The binder covered a helical surface of a redoxin domain-containing protein from a Chloroflexota bacterium, where exposed hydrophobic side chains lay among several glutamates. All structures and effects on binding described here came from computation, not experiment.

Target sequence: MIACPTVSVVVGEPAPDFRCVLPGGGTLGREDLAGGPAVLLFYLEAATPDCRQQLVTFAAEAETLGALGARVVAISADPPERLAEWAARLGEPFPLLSDASGEAARAYGVWDAEQRRARRAAFVLDAAGTVRLANPRYSVGRTDDVLEVFEVLEQLASA

Starting binder: VEELIIKVDIFIQILRRFIRRASRPMRRLWLRRINRYLDIIERAIRNANRKTRRILKRLYRELKRLRKELRA

A model of the two together, with the target as the first chain:
């Protein structure tokens, strides 16, 4: 089965691997996030209002996230050049990774094959790469979707 | 101004949820952020229309309440 629309990331299990292109060159993969908690944000495409709201929300909390030891990466199928321009407009808050093939979004079960882009989602990985939060249908209109990320990160920091 | 309102609102909700469990370094970080937002909101109020000014004043009061709670 090459693609399964019911593929789900499982809390408590190792996170799927990924390797995405950095806008400035090179790649970043799951192993590069080891050693601390990580927040993975999937979004539809650069510069749309809802995608801006999602990313600006986490960018505004950069100091709190840093104090919790968390790194943030945001992933879309946009080409690296477009993401470089978008990151500059956002103030370079965290890496915006290019998943042009859709491979990372498929592995995380959030690929929209018809639109050829990721759905909006949020995942939290612990320092060992284990999934601690899986929200494959993140909504910018639901404050609890943001708060649950911080709840998981606070729990990890207390452990 | 709309982004400011959203950012401050989310920040307030994070604080409300986690203020009792906050470490001392986190409390200091949040106090600094509150003071920065209070300054920004004061400036934004001067140029805001009536509807926006009402929202900003509500956020301002909530931040002051949380600041008092963090200091307690």
């Amino acid at each position: 089965m090459i693609a399964c629309p019911t593929v789900s990331v499982v809390v408590g299990e190792p996170a799927p691997d990924f390797r995405c292109v950095l806008p400035g060159g090179g790649t970043l993969g799951r192993e590069d996030l080891a050693g601390g908690p990580a927040v993975l944000l999937f979004y539809l495409e650069a510069a749309t209002p809802d995608c801006r709201q999602q990313l600006v929300t986490f960018a505004a909390e950069a100091e709190t996230l840093g104090a919790l030891g968390a790194r943030v990466v945001a992933i879309s199928a946009d080409p690296p050049e477009r993401l470089a321009e978008w990151a500059a407009r956002l103030g370079e808050p965290f890496p915006l990774l290019s998943d042009a093939s859709g491979e990372a979004a498929r592995a995380y079960g959030v690929w929209d094959a018809e639109q050829r882009r990721a759905r909006r989602a949020a995942f939290v990985l612990d320092a060992a790469g284990t999934v601690r939060l899986a929200n494959p249908r993140y909504s910018v209109g639901r404050t609890d979707d943001v708060l649950e990320v911080f709840e998981v990160l606070e729990q990890l920091a207390s452990a | 101004v709309e982004e400011l309102i959203i950012k401050v609102d989310i920040f307030i909700q994070i604080l409300r949820r986690f203020i009792r469990r906050a470490s001392r370094p986190m409390r200091r970080l949040w106090l600094r952020r509150i003071n920065r937002y209070l300054d920004i909101i004061e400036r934004a109020i001067r140029n805001a229309n009536r509807k926006t000014r009402r929202i900003l004043k509500r956020l301002y009061r909530e931040l002051k309440r949380l600041r008092k709670e963090l200091r307690a």

One side of the site ran from target R52 to L68, and the other from T143 to E154. The binder's first helix spanned both, setting I14 and F18 against target F150, while its second helix lay along target A60 to L68. Each step was made on the running best, initially the starting design.

## Step 1

The run began with I14L + R33M + Y37A. Binder I14 had rested against target E61, L147 and F150. R33 had formed a salt bridge with E61 and hydrogen bonds to T64 and the A60 backbone, while Y37 only grazed A60.

Predicted binding was much weaker, and the starting design stayed. L14 kept the isoleucine's partners, M33 made only glancing contacts, and A37 had no lasting ones. Elsewhere, binder R21 lost its salt bridge to target E154, and M26 lost T64. These contacts did not reveal which change mattered most.

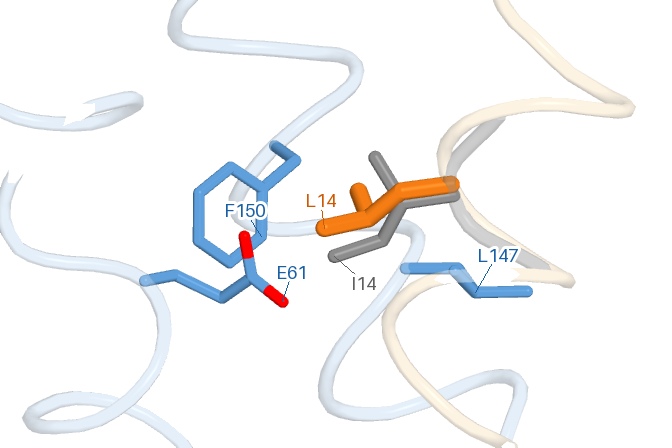
I14L beside target E61, L147 and F150, with the old side chain in gray, the new one in orange and target residues in blue. These views use one predicted model apiece and draw its polar contacts as dashes; only those that persist from model to model count as bonds in the text.

## Step 2

Q13R + I14Y + F18W enlarged three side chains on the first helix. Q13 had touched target T143 and L147, I14 had met E61, L147 and F150, and F18 had lain across F150, E151 and E154.

The combination was predicted to impair binding severely and was dropped. The binder could not be placed reliably, leaving no contacts to interpret. Larger rings near target F150 may have crowded the interface.

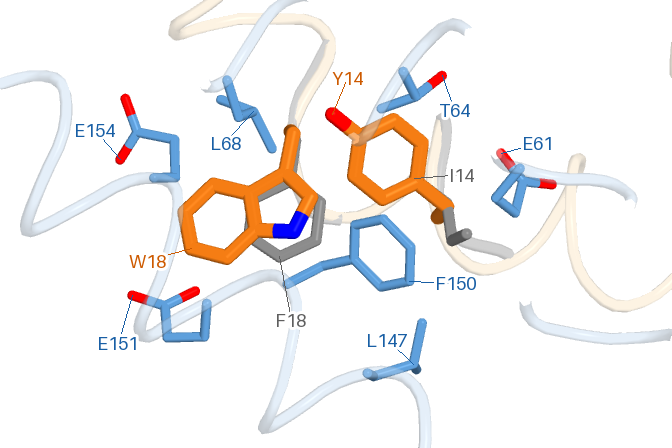
F18W and I14Y, overlaid on the earlier pose, with target E61, L147, F150 and E151.

## Step 3

Next came E3D + K7M + R33M. Binder E3 had paired with target R52 and touched V56, K7 had lain over V56 and A60, and R33 had bonded to A60, E61 and T64.

This variant was predicted to bind more tightly and became the running best. D3 kept the R52 salt bridge, M7 covered V56 and A60, and binder W30 gained packing against T64. Methionine plausibly suited the small nonpolar patch better than a charged lysine, although no change was isolated. M33 only skimmed the target, so the arginine's polar bonds were apparently dispensable here.

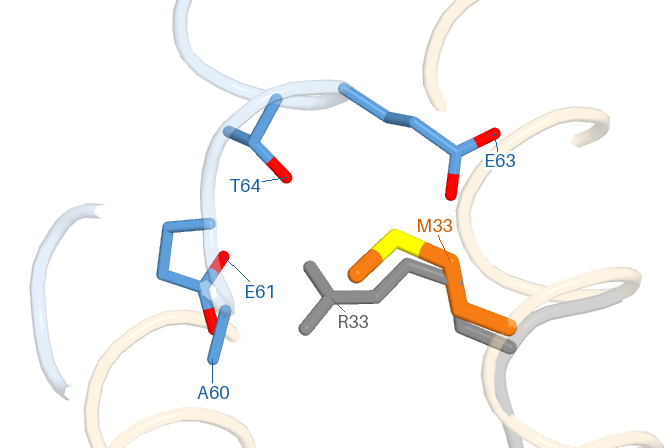
R33M with target A60, E61, E63 and T64.

## Step 4

In I14V + R17M + L29F, the outgoing I14 had contacted target E61 and F150 in the running best. R17 had formed a salt bridge with E151, and L29 had leaned on E63.

The changes were expected to reduce affinity and were not kept. V14 reached only F150, M17 lay against L147, F150 and E151, and F29 spread over E63, T64 and A67. Binder F18 gained L68 and R21 hydrogen-bonded to S158, but D3, I6 and M7 lost R52, Q53 and V56, respectively. The added contacts probably could not repay the lost salt bridges and the looser start of the first helix.

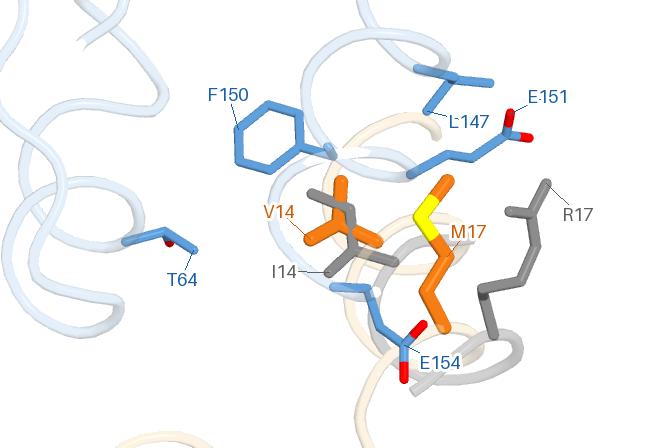
R17M and I14V, with the old binder overlaid on the new pose, near target L147, F150 and E151.

## Step 5

I10R + R17S + F18R replaced binder residues that had touched target T57, paired with E151, and covered F150, E151 and E154, respectively.

The result was computed to be strongly unfavorable, with no dependable pose, and the running best stood. Although arginine might seem a match for the nearby glutamates, placing it at hydrophobic contact positions may have buried charge while sacrificing packing.

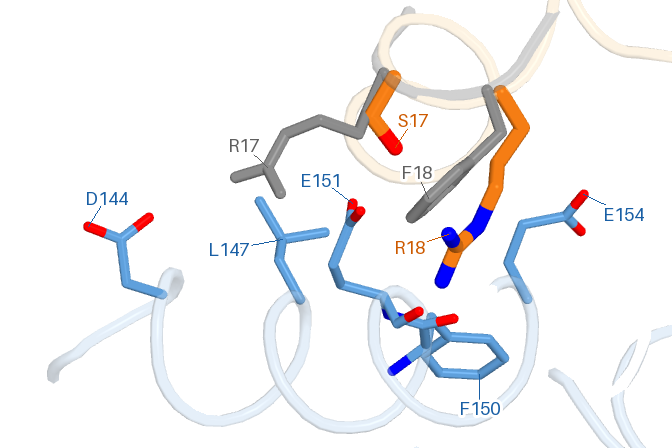
F18R and R17S, superposed on the earlier pose, with target L147, F150, E151 and E154.

## Step 6

I6H + I14L + R50P involved I6, which had touched target Q53, and I14, which had met E61 and F150. R50, on the binder's third helix, had no persistent target contact.

Predicted binding was essentially unchanged, so the changes were not adopted. H6 stayed against Q53 and added hydrogen bonds to Q53 and T57, L14 kept both partners, and P50 remained out of contact. Leucine thus seemed tolerable at 14. With R33M also accepted in step 3, suspicion for step 1 shifted toward Y37A or the particular combination.

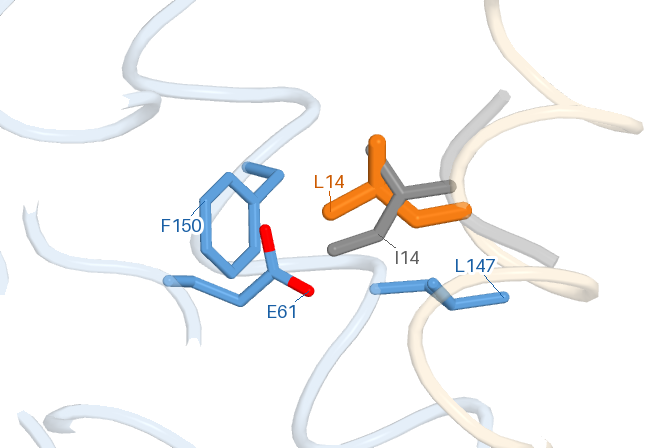
I14L against target E61, L147 and F150.

## Step 7

M7L + F18R + R36M touched both contacting helices. Binder M7 had covered target V56 and A60, F18 had lain on F150, E151 and E154, and R36 had paired with E63.

Binding was predicted to be far weaker, and the variant was discarded without a trustworthy pose. F18R recurred from step 5, suggesting that the ring mattered, though removing the charge that paired with E63 could also have contributed.

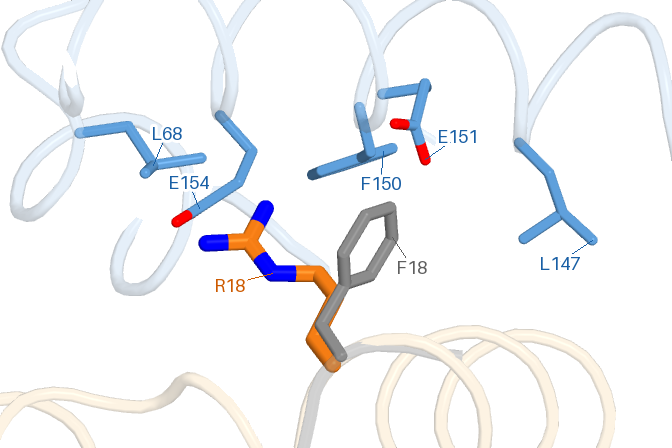
F18R, overlaid on the earlier pose, among target L68, F150, E151 and E154.

## Step 8

Before I10Y + F11K + R21Y, binder I10 had sat against target T57, F11 had brushed E61, and R21 had formed a salt bridge with E151.

This set was expected to reduce affinity sharply and was left behind. Its placement was too uncertain to show whether K11 reached E61. Extra bulk at 10 and the loss of a positive charge at 21 were both plausible costs.

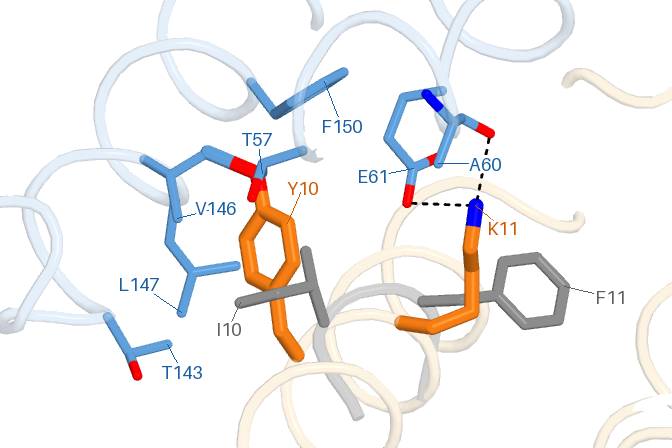
I10Y and F11K with target T57, E61, T143 and V146.

## Step 9

I14R + F18Y + Y37D altered both I14 and F18, which had shared target F150, along with Y37 at the edge of A60.

The variant was predicted to bind much more weakly, leaving the running best in place. No credible pose emerged. Arginine may have fitted poorly against F150, and aspartate added negative charge near an already acidic surface.

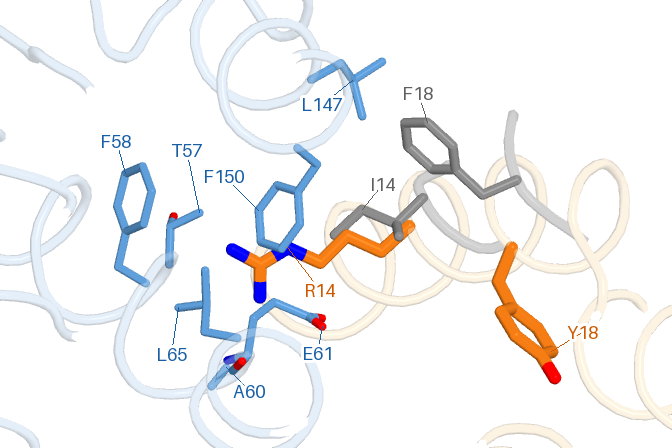
I14R and F18Y, laid over the earlier pose, near target E61, L147 and F150.

## Step 10

F11L + R17L + M33T changed two lightly engaged residues and a charged contact. Binder F11 had grazed target E61, M33 had skimmed A60, E61, E63 and T64, and R17 had paired with E151.

These changes were computed to be highly unfavorable and were rejected. L11 still only brushed E61, T33 had no stable contact, and binder M7 lost A60. L17 touched E151 but could not complement its charge. As in step 4, losing that salt bridge was a likely contributor.

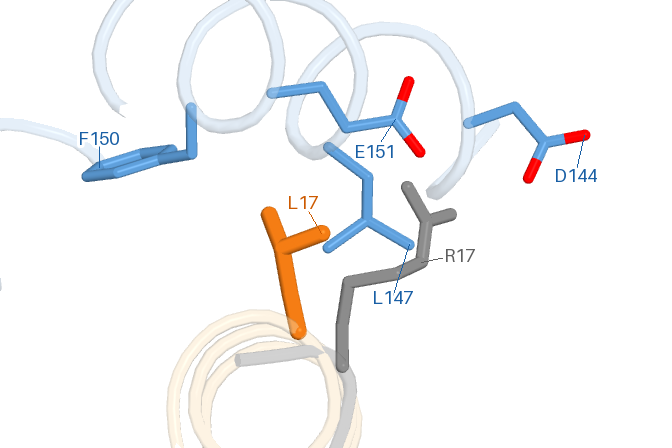
R17L beside target D144, L147, F150 and E151.

## Step 11

F11Y + I14F + Y37R replaced binder residues that had lightly touched target E61, nestled against E61 and F150, and grazed A60, respectively.

Predicted binding was far weaker, the pose was unreliable, and nothing was carried forward. Together with step 2, this suggested that position 14 had little room for a ring, though other changes accompanied it both times.

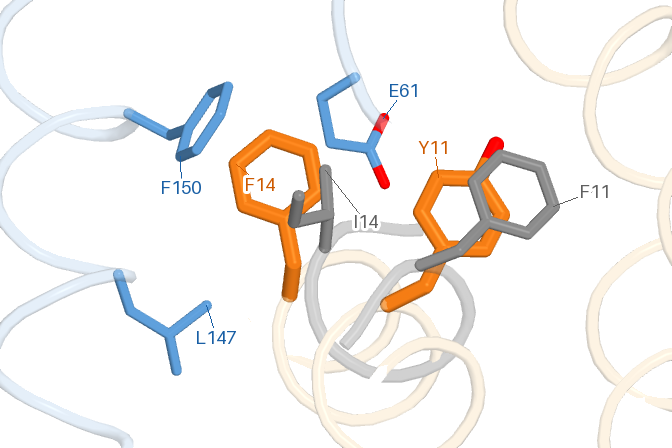
I14F and F11Y with target E61, L147 and F150.

## Step 12

With F11W + F18W + Y37M, three aromatic residues were exchanged. F11 and Y37 had made slight contact with target E61 and A60, while F18 had covered F150, E151 and E154.

The trio was predicted to impair binding greatly and was set aside. The binder shifted: W11 pressed on E61, W18 met L147 and E151 but not F150, and M37 made no lasting contact. Binder I10 traded T57 for Q53, I14 traded E61 and F150 for V146, and S23 hydrogen-bonded to E154. The bulky tryptophans may have pushed the first helix off F150.

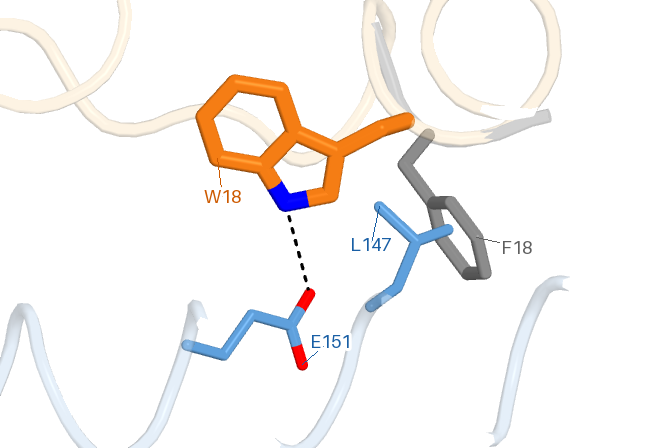
F18W with target L147 and E151, the old binder superposed on the new pose.

## Step 13

D3N + I10Q + Y37A removed the charge that had paired with target R52, the isoleucine against T57, and the ring beside A60.

Affinity was expected to fall steeply, and the running best was retained. Without a dependable pose, the cause stayed open. Every variant lacking Y37 had fared badly, which its slight target contact did not explain.

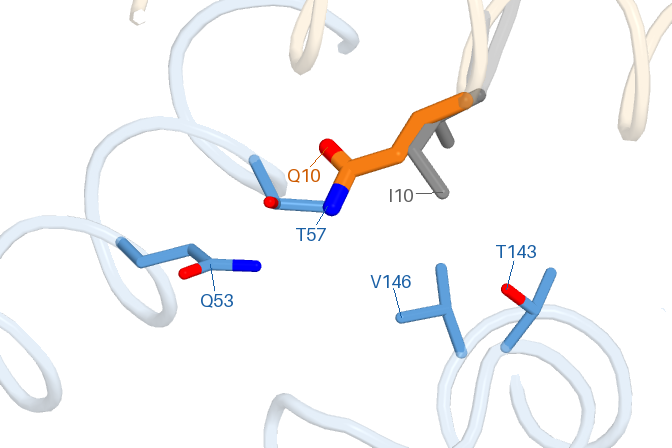
I10Q, overlaid on the earlier pose, with target Q53, T57, T143 and V146.

## Step 14

R17Y + F18Y + R36Y introduced three tyrosines. Binder R17 and R36 had formed salt bridges with target E151 and E63, and F18 had rested on F150, E151 and E154.

This design was predicted to bind far more weakly and was not pursued. It could not be positioned with confidence. Tyrosine can donate a hydrogen bond to glutamate, but probably could not replace the arginines' charge.

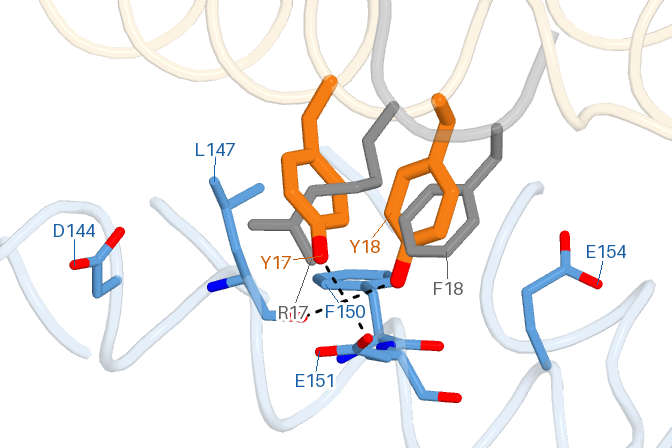
F18Y and R17Y near target L147, F150, E151 and E154.

## Step 15

Q13E + I14V + F18Q changed Q13, which had contacted target T143 and L147, together with I14 and F18, which had both rested on F150.

The outcome was computed to be very unfavorable, again without a reliable pose, and the running best held. A shorter residue at 14 and a polar one at 18 likely eroded the hydrophobic contact, while E13 brought negative charge toward an acidic region.

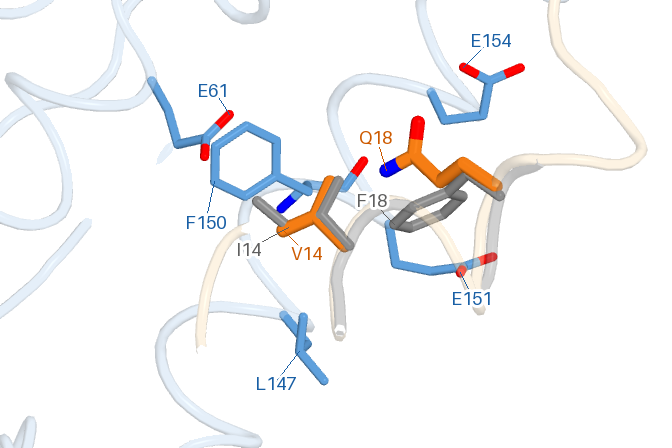
F18Q and I14V, superposed on the earlier pose, with target E61, F150 and E151.

## Step 16

In F11H + Q13A + R16N, the outgoing F11 had only grazed target E61, Q13 had touched T143 and L147, and R16 had no persistent partner.

The combination was predicted to improve binding and became the running best. H11 lay against E61 and hydrogen-bonded to it, A13 only brushed T143 and L147, and N16 stayed out of contact. Binder F18 lost its contact with E154. Histidine may have helped by offering the carboxylate a donor on a compact ring, though the other changes could share the credit.

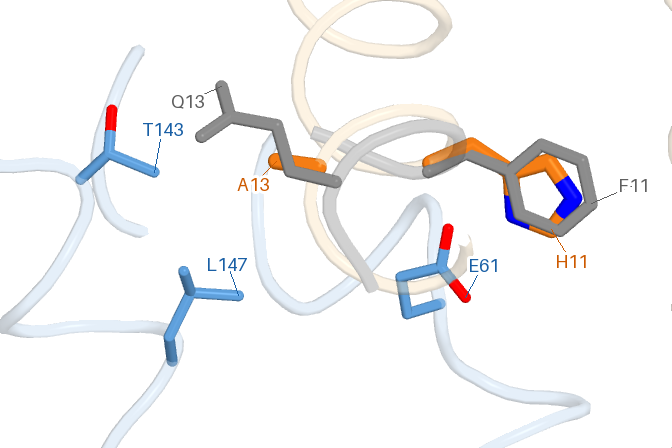
Q13A and F11H with target E61, T143 and L147.

## What the predictions favored

The overall best came from step 16 and carried E3D + K7M + F11H + Q13A + R16N + R33M. It had a confidently modelled interface and stronger predicted binding than the start.

Final binder: VEDLIIMVDIHIAILNRFIRRASRPMRRLWLRMINRYLDIIERAIRNANRKTRRILKRLYRELKRLRKELRA

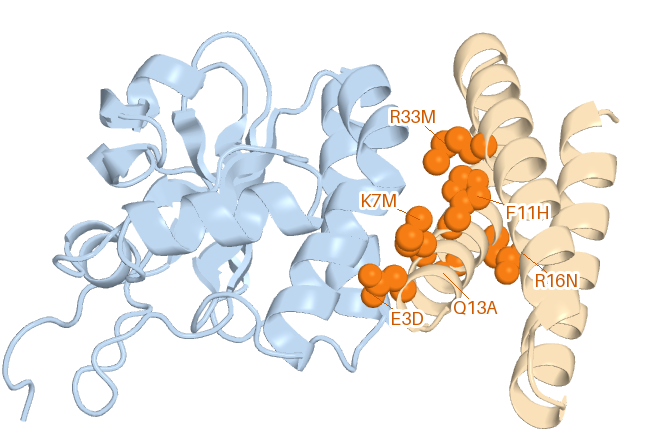
The final complex, with the target in pale blue, the binder in pale orange and side chains that differ from the start as orange spheres.

Because changes always came in groups, preferences at single positions remained inferences. The predictions favored a hydrophobic strip on the first helix: methionine at 7 over target V56 and A60, isoleucine at 10 against T57 and V146, isoleucine or leucine at 14, and phenylalanine at 18, the last two meeting F150. On the second helix, M26, L29 and W30 covered the target from E63 to L68, though M26 and W30 were never varied.

Around this strip, the predictions favored polar partners: an acid at 3 for target R52, histidine at 11 for E61, and arginines at 17, 21 and 36 for E151, E154 and E63. They argued against rings or charges at 10 and 14, replacing F18 or Y37, and trading those arginines for neutral side chains.